# A nanobody against a green algal pentapeptide repeat protein

A lysine stood out on the surface of our target, a pentapeptide repeat-containing protein from Chlorophyta. It offered a charged tip, a greasy stem and an accessible backbone, and the starting nanobody touched all three.

The target sequence: MKAPAPLSKGTSLLLGLAAAASTLTAPPAFAEARLPPIDRDPNRCERAYTGNTIGQANAVSDKILDLRQCNFTGKNLSGKVLSGALLKEATLPNSILRETVLTKAYAVGADFTGADMTNAVIDRVDFRKANLKDVIFANAVITGGQFEGANLEGALFDGALIGNEDAKRLCANPTLTKEGRADVGCRIK

The starting nanobody: QVQLVESGGGSVQAGGSLRLSCAASGSFDDDWIFGWFRQAPGKEREGVAALDTLHGLEYYANSVKGRFTVSLDNAKNTVYLQMNSLKPEDTALYYCAAGPSGFKIKLEAEEYDYWGQGTQVTVSA

Computed backbone of the complex, before any changes:
């Protein structure tokens, strides 16, 4: 059942006379999420090379991978299933992520500089503040992603599956360069 | 179909604590976000806290950060809101809600599909 009428009344009518300059309807904004403690498994970063079982539809492993702050510079993770992985501030420059599944990964602040994500499934990934400089998203599924504060300089999207709302957000990112803008279908000035 | 039943509301003096419970039933996958909302008399409903059950991410309104803690007991399929250092301005009807995972604004009611009936919290000065 739906809740009592959401936002239905009086929002604009409670005039804070003296506080008009500070009357923000409480937009919760992107409050920074509180993260669980980093997994103490000394082999947690190595589990990326095994992946989880999510390659099956709607199958998520019993335990998402905690890959926070792991270093995969230049490493080959092609074809691995890393759905739901915690990748906050992970380091993946020049990694090979072809056909990798990262659906719903939390990749805030991660460094993917120069990564090859050709044919990757990266729908609903949180890339806020990530470094995506020179990433190749050719033919990737990138729908539902978050890119606020991400560096998209040199990123390429030829053939990528991008929803209309996703394209608007990507085109609004000031770091997206000329070729990337053309790939996404942004209006050219 | 998802059903949500809140409990644990009541009256407490300022500085006190309460723990709200939200028992969830029905079909869930690991992708759901649970939210706590509140509505004080004459005010708009506002988001208080949320829990992304896939990643274990917790979200809080600035007004409750540091005082409230959201958590999940998977075995009981129950979401909790631990409310400490309660203030009179925390007086409200508190609602549990559930919605699909994503990074839309977690504390916006429009992102939640299922709602409980609410439990009253009253904090006296």
């Amino acid at each position: 059942m739906k809740a009592p009428a959401p936002l239905s009344k009086g929002t604009s009518l409670l005039l804070g006379l003296a506080a008009a300059a500070s009357t923000l309807t409480a937009p919760p904004a992107f409050a920074e999420a509180r993260l669980p403690p980093i997994d103490r498994d000394p082999n947690r970063c190595e589990r990326a090379y095994t992946g989880n079982t999510i390659g099956q539809a709607n199958a998520v492993s019993d335990k998402i991978l905690d890959l926070r702050q792991c270093n995969f510079t230049g490493k080959n993770l092609s074809g691995k299933v890393l759905s739901g992985a915690l990748l906050k501030e992970a380091t993946l420059p020049n990694s090979i992520l072809r056909e990798t599944v990262l659906t719903k990964a939390y990749a805030v602040g991660a460094d993917f500089t120069g990564a090859d994500m050709t044919n990757a499934v990266i729908d609903r990934v949180d890339f806020r503040k990530a470094n995506l400089k020179d990433v190749i998203f050719a033919n990737a599924v990138i729908t539902g992603g978050q890119f606020e504060g991400a560096n998209l300089e040199g990123a390429l999207f030829d053939g990528a599956l991008i929803g209309n709302e996703d394209a608007k957000r990507l085109c609004a990112n000031p770091t997206l360069t000329k070729e990337g803008r053309a790939d996404v279908g942004c209006r050219i000035k | 179909q998802v059903q949500l039943v809140e409990s644990g509301g009541g009256s407490v003096q300022a500085g006190g604590s309460l723990r709200l419970s939200c028992a969830a039933s029905g079909s869930f996958d690991d992708d759901w976000i649970f939210g706590w909302f509140r509505q004080a008399p004459g005010k708009e409903r506002e988001g208080v806290a949320a829990l992304d059950t896939l990643h274990g991410l917790e979200y809080y309104a600035n007004s409750v950060k540091g005082r409230f803690t959201v958590s999940l007991d998977n075995a009981k399929n129950t979401v909790y809101l631990q409310m400490n250092s309660l203030k009179p301005e925390d007086t409200a009807l508190y609602y549990c809600a559930a919605g699909p995972s994503g990074f839309k604004i977690k504390l916006e009611a429009e992102e939640y599909d299922y709602w409980g009936q609410g439990t009253q919290v009253t904090v006296s000065a």

Every structure and outcome here came from computation, with nothing measured. Numbering runs sequentially along each chain, without an antibody scheme.

That lysine was target K104. Binder D31 formed a salt bridge with it, L54 leaned against it, and H55 hydrogen-bonded to its backbone. Nearby, binder E58 paired with target R34, while binder F103 lay across target R124, D126 and Q146. A script chose changes to the binder, always building on the best design so far, which we'll call the template.

## H55->G/E58->Y/I105->Q

In this variant, the predicted bond with the target was far weaker than in the template. No reliable pose emerged, so we had only the old contacts to go on. In CDR2, H55 had hydrogen-bonded to the backbone of target G84 and K104 while packing against L86 and Y106. Glycine could replace none of that, and tyrosine lacked E58's charge for target R34. Either loss seemed more serious than altering I105, which only grazed target A29.

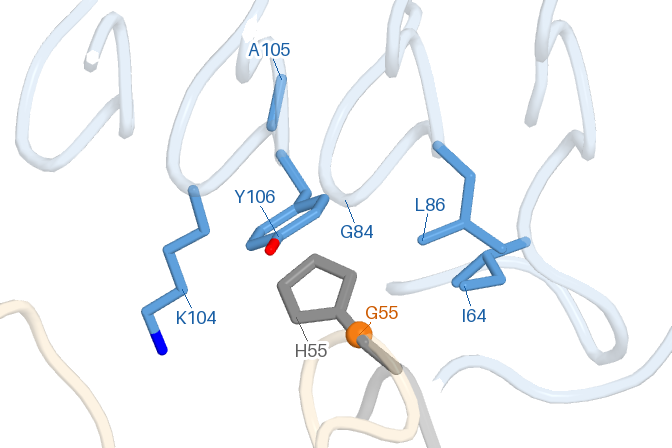
H55->G on the earlier pose near target G84, K104 and Y106, with the old side chain gray, the new orange and target residues blue. Only one of the repeated predictions is pictured each time, with dashes for its possible hydrogen bonds; only those that persist from model to model count as bonds in the text.

## D31->N/L54->V/G56->M

These changes were predicted to be very unfavorable for binding, leaving no trustworthy pose. Asparagine removed the CDR1 charge that had paired with target K104, and valine shortened the side chain resting on that lysine. Methionine added bulk where G56 had brushed target R34 and P36. Any of these could have been responsible.

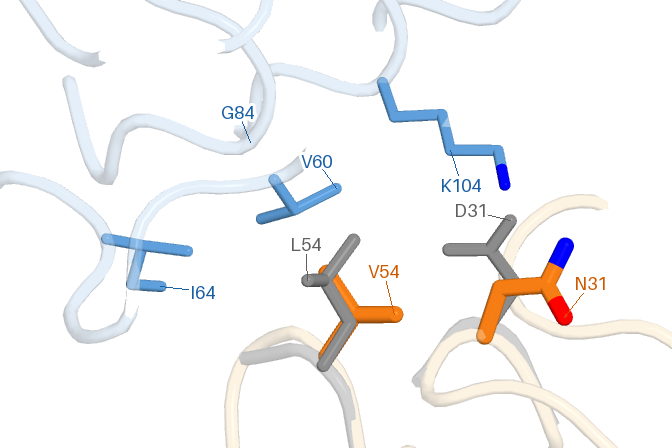
L54->V and D31->N on the earlier pose, beside target I64, G84 and K104.

## H55->F/G56->S/D113->S

For binding to the target, this set was very harmful in the prediction, and the pose became uncertain. Phenylalanine kept a ring at position 55 but lacked the nitrogens that let histidine bond to the target backbone. That was a plausible cause, though unproven. G56 and D113 had made only glancing contacts, the latter with target K2.

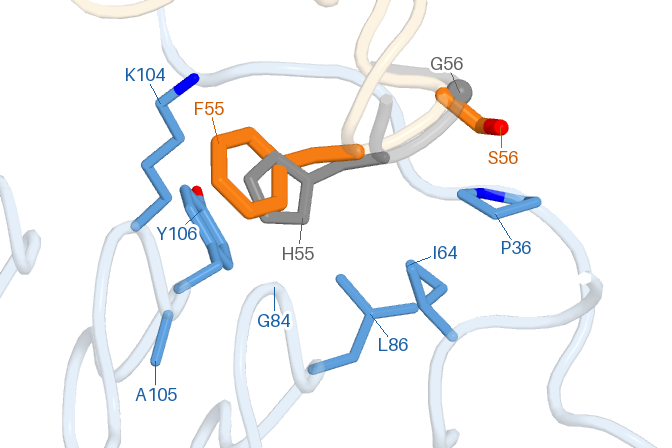
H55->F and G56->S on the earlier pose, near target P36, G84, K104 and Y106.

## L107->F/E108->Y

Here the modelled bond was far weaker than the template's, with no dependable pose. Neither CDR3 residue had touched the target steadily, so the contacts offered no explanation. Perhaps the new aromatic rings disturbed the loop's shape.

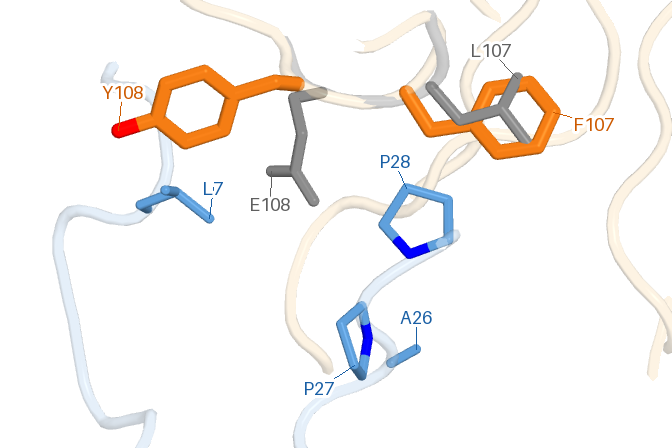
E108->Y and L107->F on the earlier pose, near target L7, P27 and P28.

## G56->A/I105->A/Y112->I

This combination was predicted to be roughly neutral for binding. A56 skimmed target R34 and P36 as glycine had, position 105 traded a faint touch on target A29 for others around D126, and position 112 stayed clear. As the pose shifted, binder A50 and Y59 reached target F30, but F103 lost target Q146, and binder K104 approached the like charge of target R169. Gains and losses may have cancelled, and the template stayed.

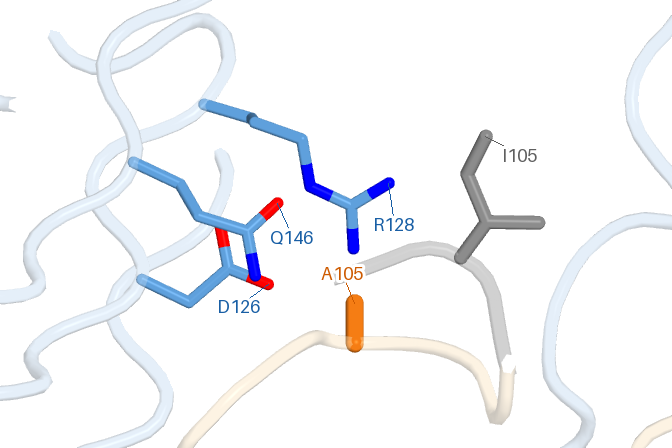
I105->A beside target D126, R128 and Q146, with the old binder laid onto the new pose.

## S101->W/K104->H

For predicted binding, this CDR3 pair was highly beneficial, and it became the template. Serine had made no steady contact, whereas W101 packed against target K104 and R124. A broad indole ring suits the long stems of such basic residues. The binder's own K104, previously out of contact, became a histidine just reaching target Q146, which also removed positive charge near a basic surface. The pose moved, and binder D30 gained a salt bridge to target K104. Tryptophan was the more visible contributor, but neither change was tested alone.

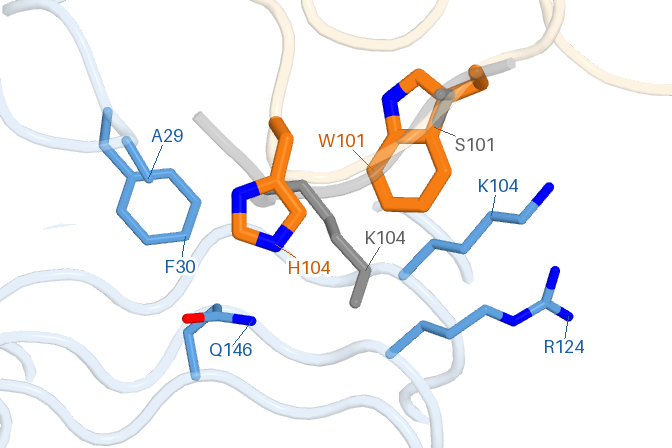
K104->H and S101->W in the binder, with target K104, R124 and Q146.

## Y59->F/F103->P

This variant's computed bond was stronger than the template's, so both changes were carried forward. F59 rested on target A33 just as tyrosine had. In a shifted pose, P103 kept phenylalanine's packing on target R124, D126 and Q146 but gave up V125. The contacts didn't explain the gain, although proline may have stiffened CDR3 in a useful shape.

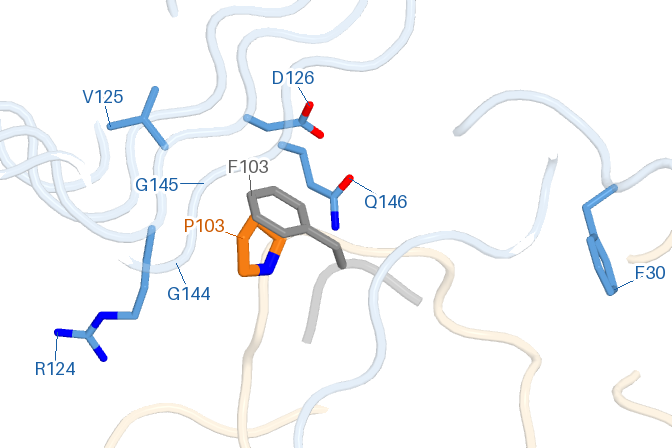
F103->P against target R124, V125, D126 and Q146.

## H55->N/E111->I

The pair was strongly unfavorable for predicted binding, and no convincing pose was found. E111 had no lasting target contact, which directed suspicion toward position 55. Asparagine can donate hydrogen bonds, but it lacks the ring that histidine laid against target L86 and Y106. Polarity alone was apparently insufficient.

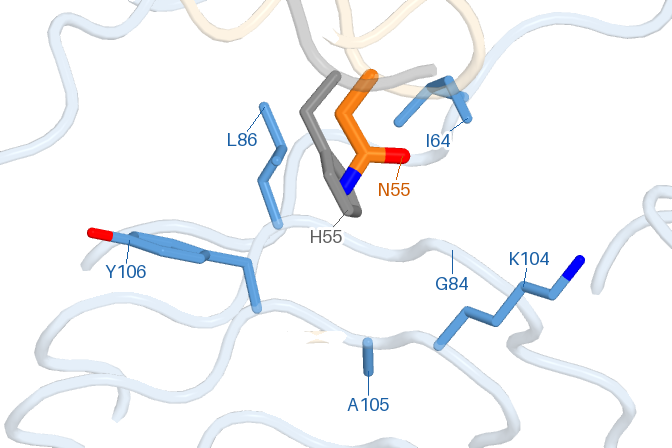
H55->N among target G84, L86, K104 and Y106.

## L107->I/E111->K

For binding to the target, these changes were predicted to be largely inconsequential. Unlike leucine, I107 packed on target F30, while position 111 stayed out of contact despite its reversed charge. With a shift in pose, binder A61 met target F30, K65 met target A31, and the backbone of H104 bonded to target D126. The extra contacts brought no clear benefit, and the template was retained.

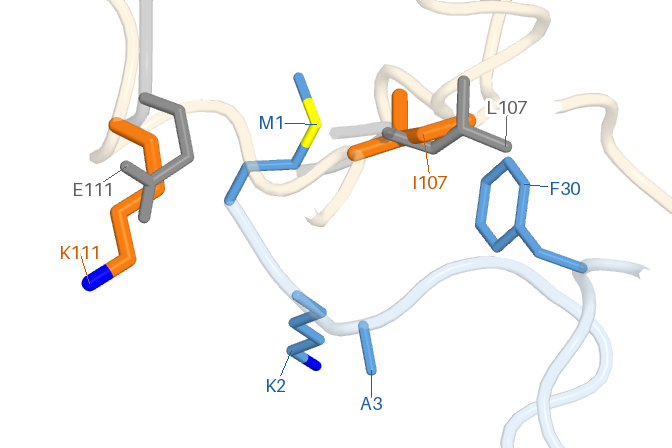
L107->I and E111->K, with target M1, K2, A3 and F30.

## D30->G/I105->Y/E111->K

In this variant, the bond was expected to be weaker than in the template. Glycine erased binder D30's salt bridges to target K104 and R124, and the pose shifted. Y105 kept isoleucine's contact with target F30 and added A29, while K111 again made no steady contact. Since E111->K had just appeared in a neutral variant, the lost acid was the likeliest cause, though the tyrosine couldn't be excluded.

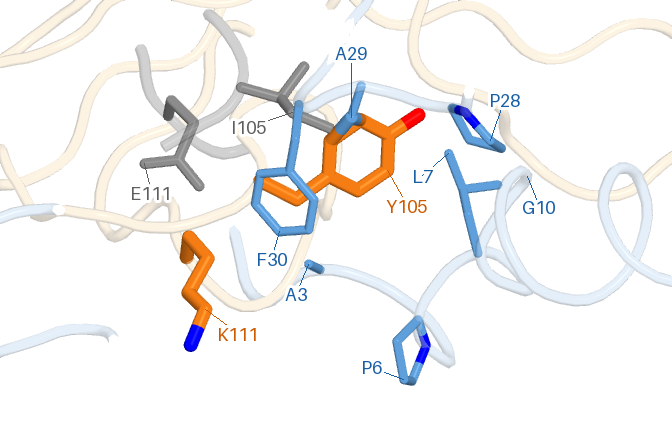
I105->Y and E111->K, with target L7, P28, A29 and F30.

## H55->T/E110->W

These changes were very unfavorable for modelled binding and gave no credible pose. E110 had no steady contact in this template. Threonine, short and branched, probably couldn't span histidine's reach from the backbone of target G84 and K104 to the side chains of L86 and Y106.

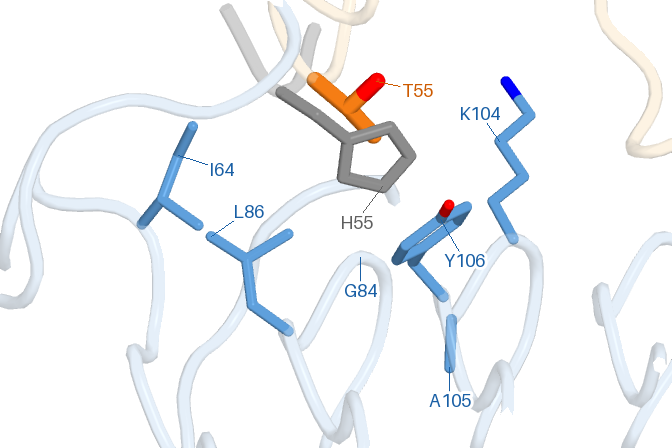
H55->T near target G84, L86, K104 and Y106.

## G56->P/L107->I

For predicted binding, this pair was harmful. P56 still only grazed target R34 and P36, and I107 again found target F30. But the pose shifted, and although binder L54 gained target I64, H55 lost its packing on target Y106. With L107->I already seen in a neutral variant, a reasonable inference was that proline strained the CDR2 turn beside the histidine.

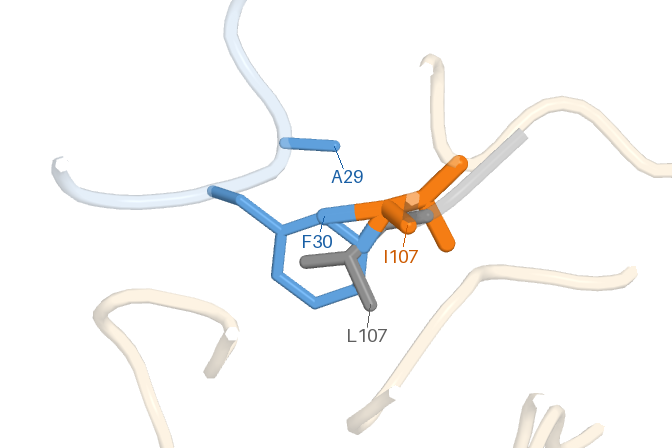
L107->I beside target A29 and F30.

## L57->I/F59->Y/A109->P

Here the predicted bond was stronger, and the variant became the template. I57 preserved leucine's contacts with target A33, L35 and Y106, a largely nonpolar patch. Restored Y59 touched target F30 as well as A33, and binder H104 settled onto target Q146 as the pose adjusted. P109, like alanine, stayed off the target, though it may have steadied CDR3. The credit couldn't be divided.

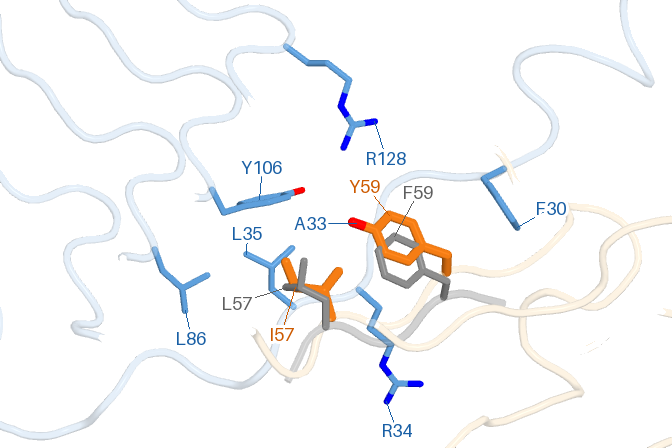
L57->I and F59->Y, with target F30, A33, L35 and Y106.

## Y59->L/L107->V/Y112->F

This set was predicted to be favorable for binding and was carried forward. L59 kept target A33 but released F30. V107 packed on target F30, as L107 had come to do, and position 112 remained out of contact. In the framework, A61 gained target F30 and N62 hydrogen-bonded to the backbone of target P28. Meanwhile, binder I57, W101 and P103 lost target A33, R124 and G145, respectively. Smaller side chains may have let this stretch of target settle against the framework.

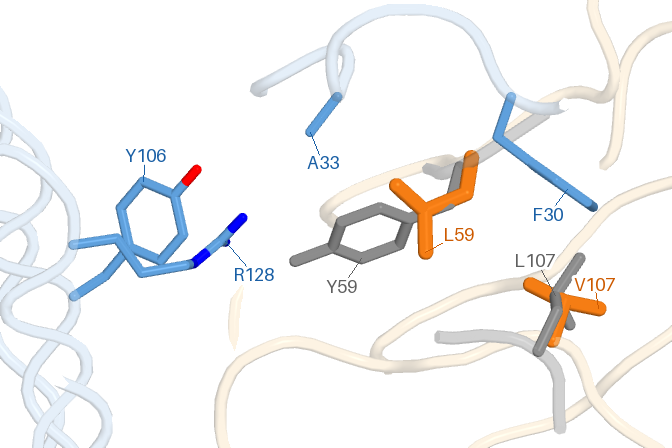
Y59->L and L107->V near target F30, A33 and Y106.

## P103->L/H104->K/V107->I

For binding to the target, these changes were computed to be harmful. L103 added target V125 and G145 to proline's contacts, I107 kept target F30, and W101 regained target R124. However, binder H104 had been hydrogen-bonding to target D126 through its backbone and to R128, while packing on R128 and Q146. Lysine retained only a faint touch on Q146. That loss, a positive charge near R128, or a looser loop could have outweighed the added packing.

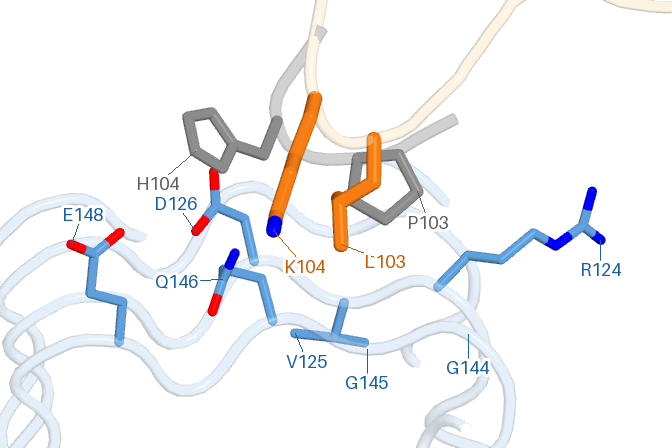
P103->L and H104->K facing target R124, V125, D126 and Q146.

## H55->W/V107->L

This variant's predicted bond was far weaker than the template's. L107 kept valine's contact with target F30. In a shifted pose, W55 still bonded to the backbone of target G84 and packed on L86 and Y106, but it lost I64 and the hydrogen bond to target K104. Its new contact with target A105, and a bond from binder N62 to the backbone of target A31, evidently didn't compensate. The larger ring probably fitted this niche poorly.

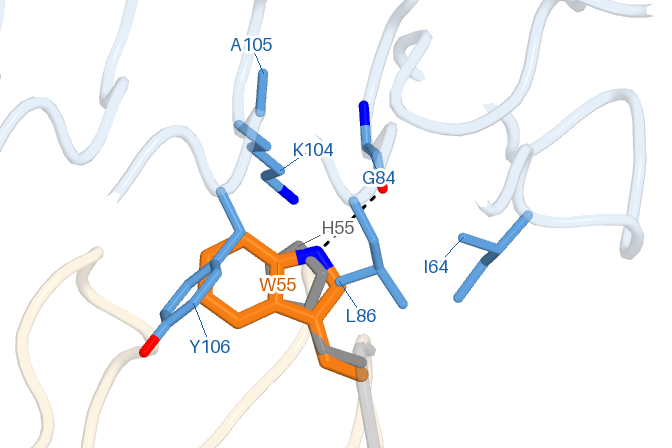
H55->W among target I64, G84, K104 and Y106.

## The design and its target

The best design overall was the Y59->L/L107->V/Y112->F variant, with a confidently modelled interface and far better predicted binding than the start. In all, it carried L57->I/Y59->L/S101->W/F103->P/K104->H/L107->V/A109->P/Y112->F.

Its sequence: QVQLVESGGGSVQAGGSLRLSCAASGSFDDDWIFGWFRQAPGKEREGVAALDTLHGIELYANSVKGRFTVSLDNAKNTVYLQMNSLKPEDTALYYCAAGPWGPHIKVEPEEFDYWGQGTQVTVSA

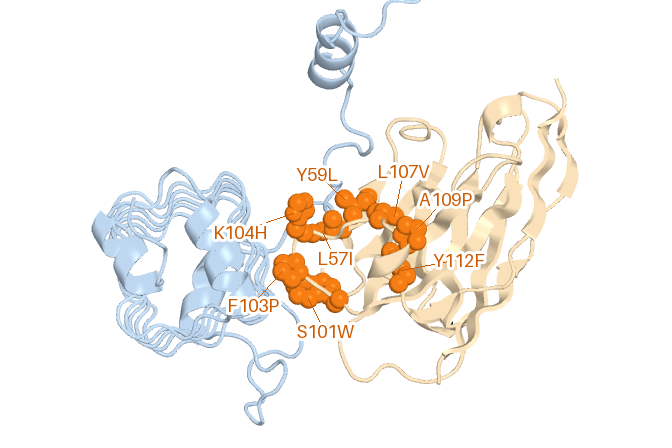
The final complex, with the target pale blue, the binder pale orange and side chains that differ from the start as orange spheres.

So what did the predictions favor? Above all, they favored histidine at binder position 55, a compact ring able to bond to the backbone of target G84 and K104 while packing among I64, L86 and Y106. Every variant replacing it fared far worse, although each carried other changes too.

Around the target's basic residues, they favored acids at binder positions 30 and 31 for K104 and R124, and at 58 for R34, with L54 and W101 covering the lysine. Binder P103 and H104 suited the patch running from target R124 to R128, together with Q146. Modest nonpolar side chains at 57, 59 and 107 suited target L35, A33 and F30, with the framework holding the backbone from target P28 to A31.

The predictions argued against removing those acids, returning lysine to binder position 104, placing proline or bulk at 56, or adding aromatics at 107 and 108 together. Extra contacts alone were no guarantee of better predicted binding.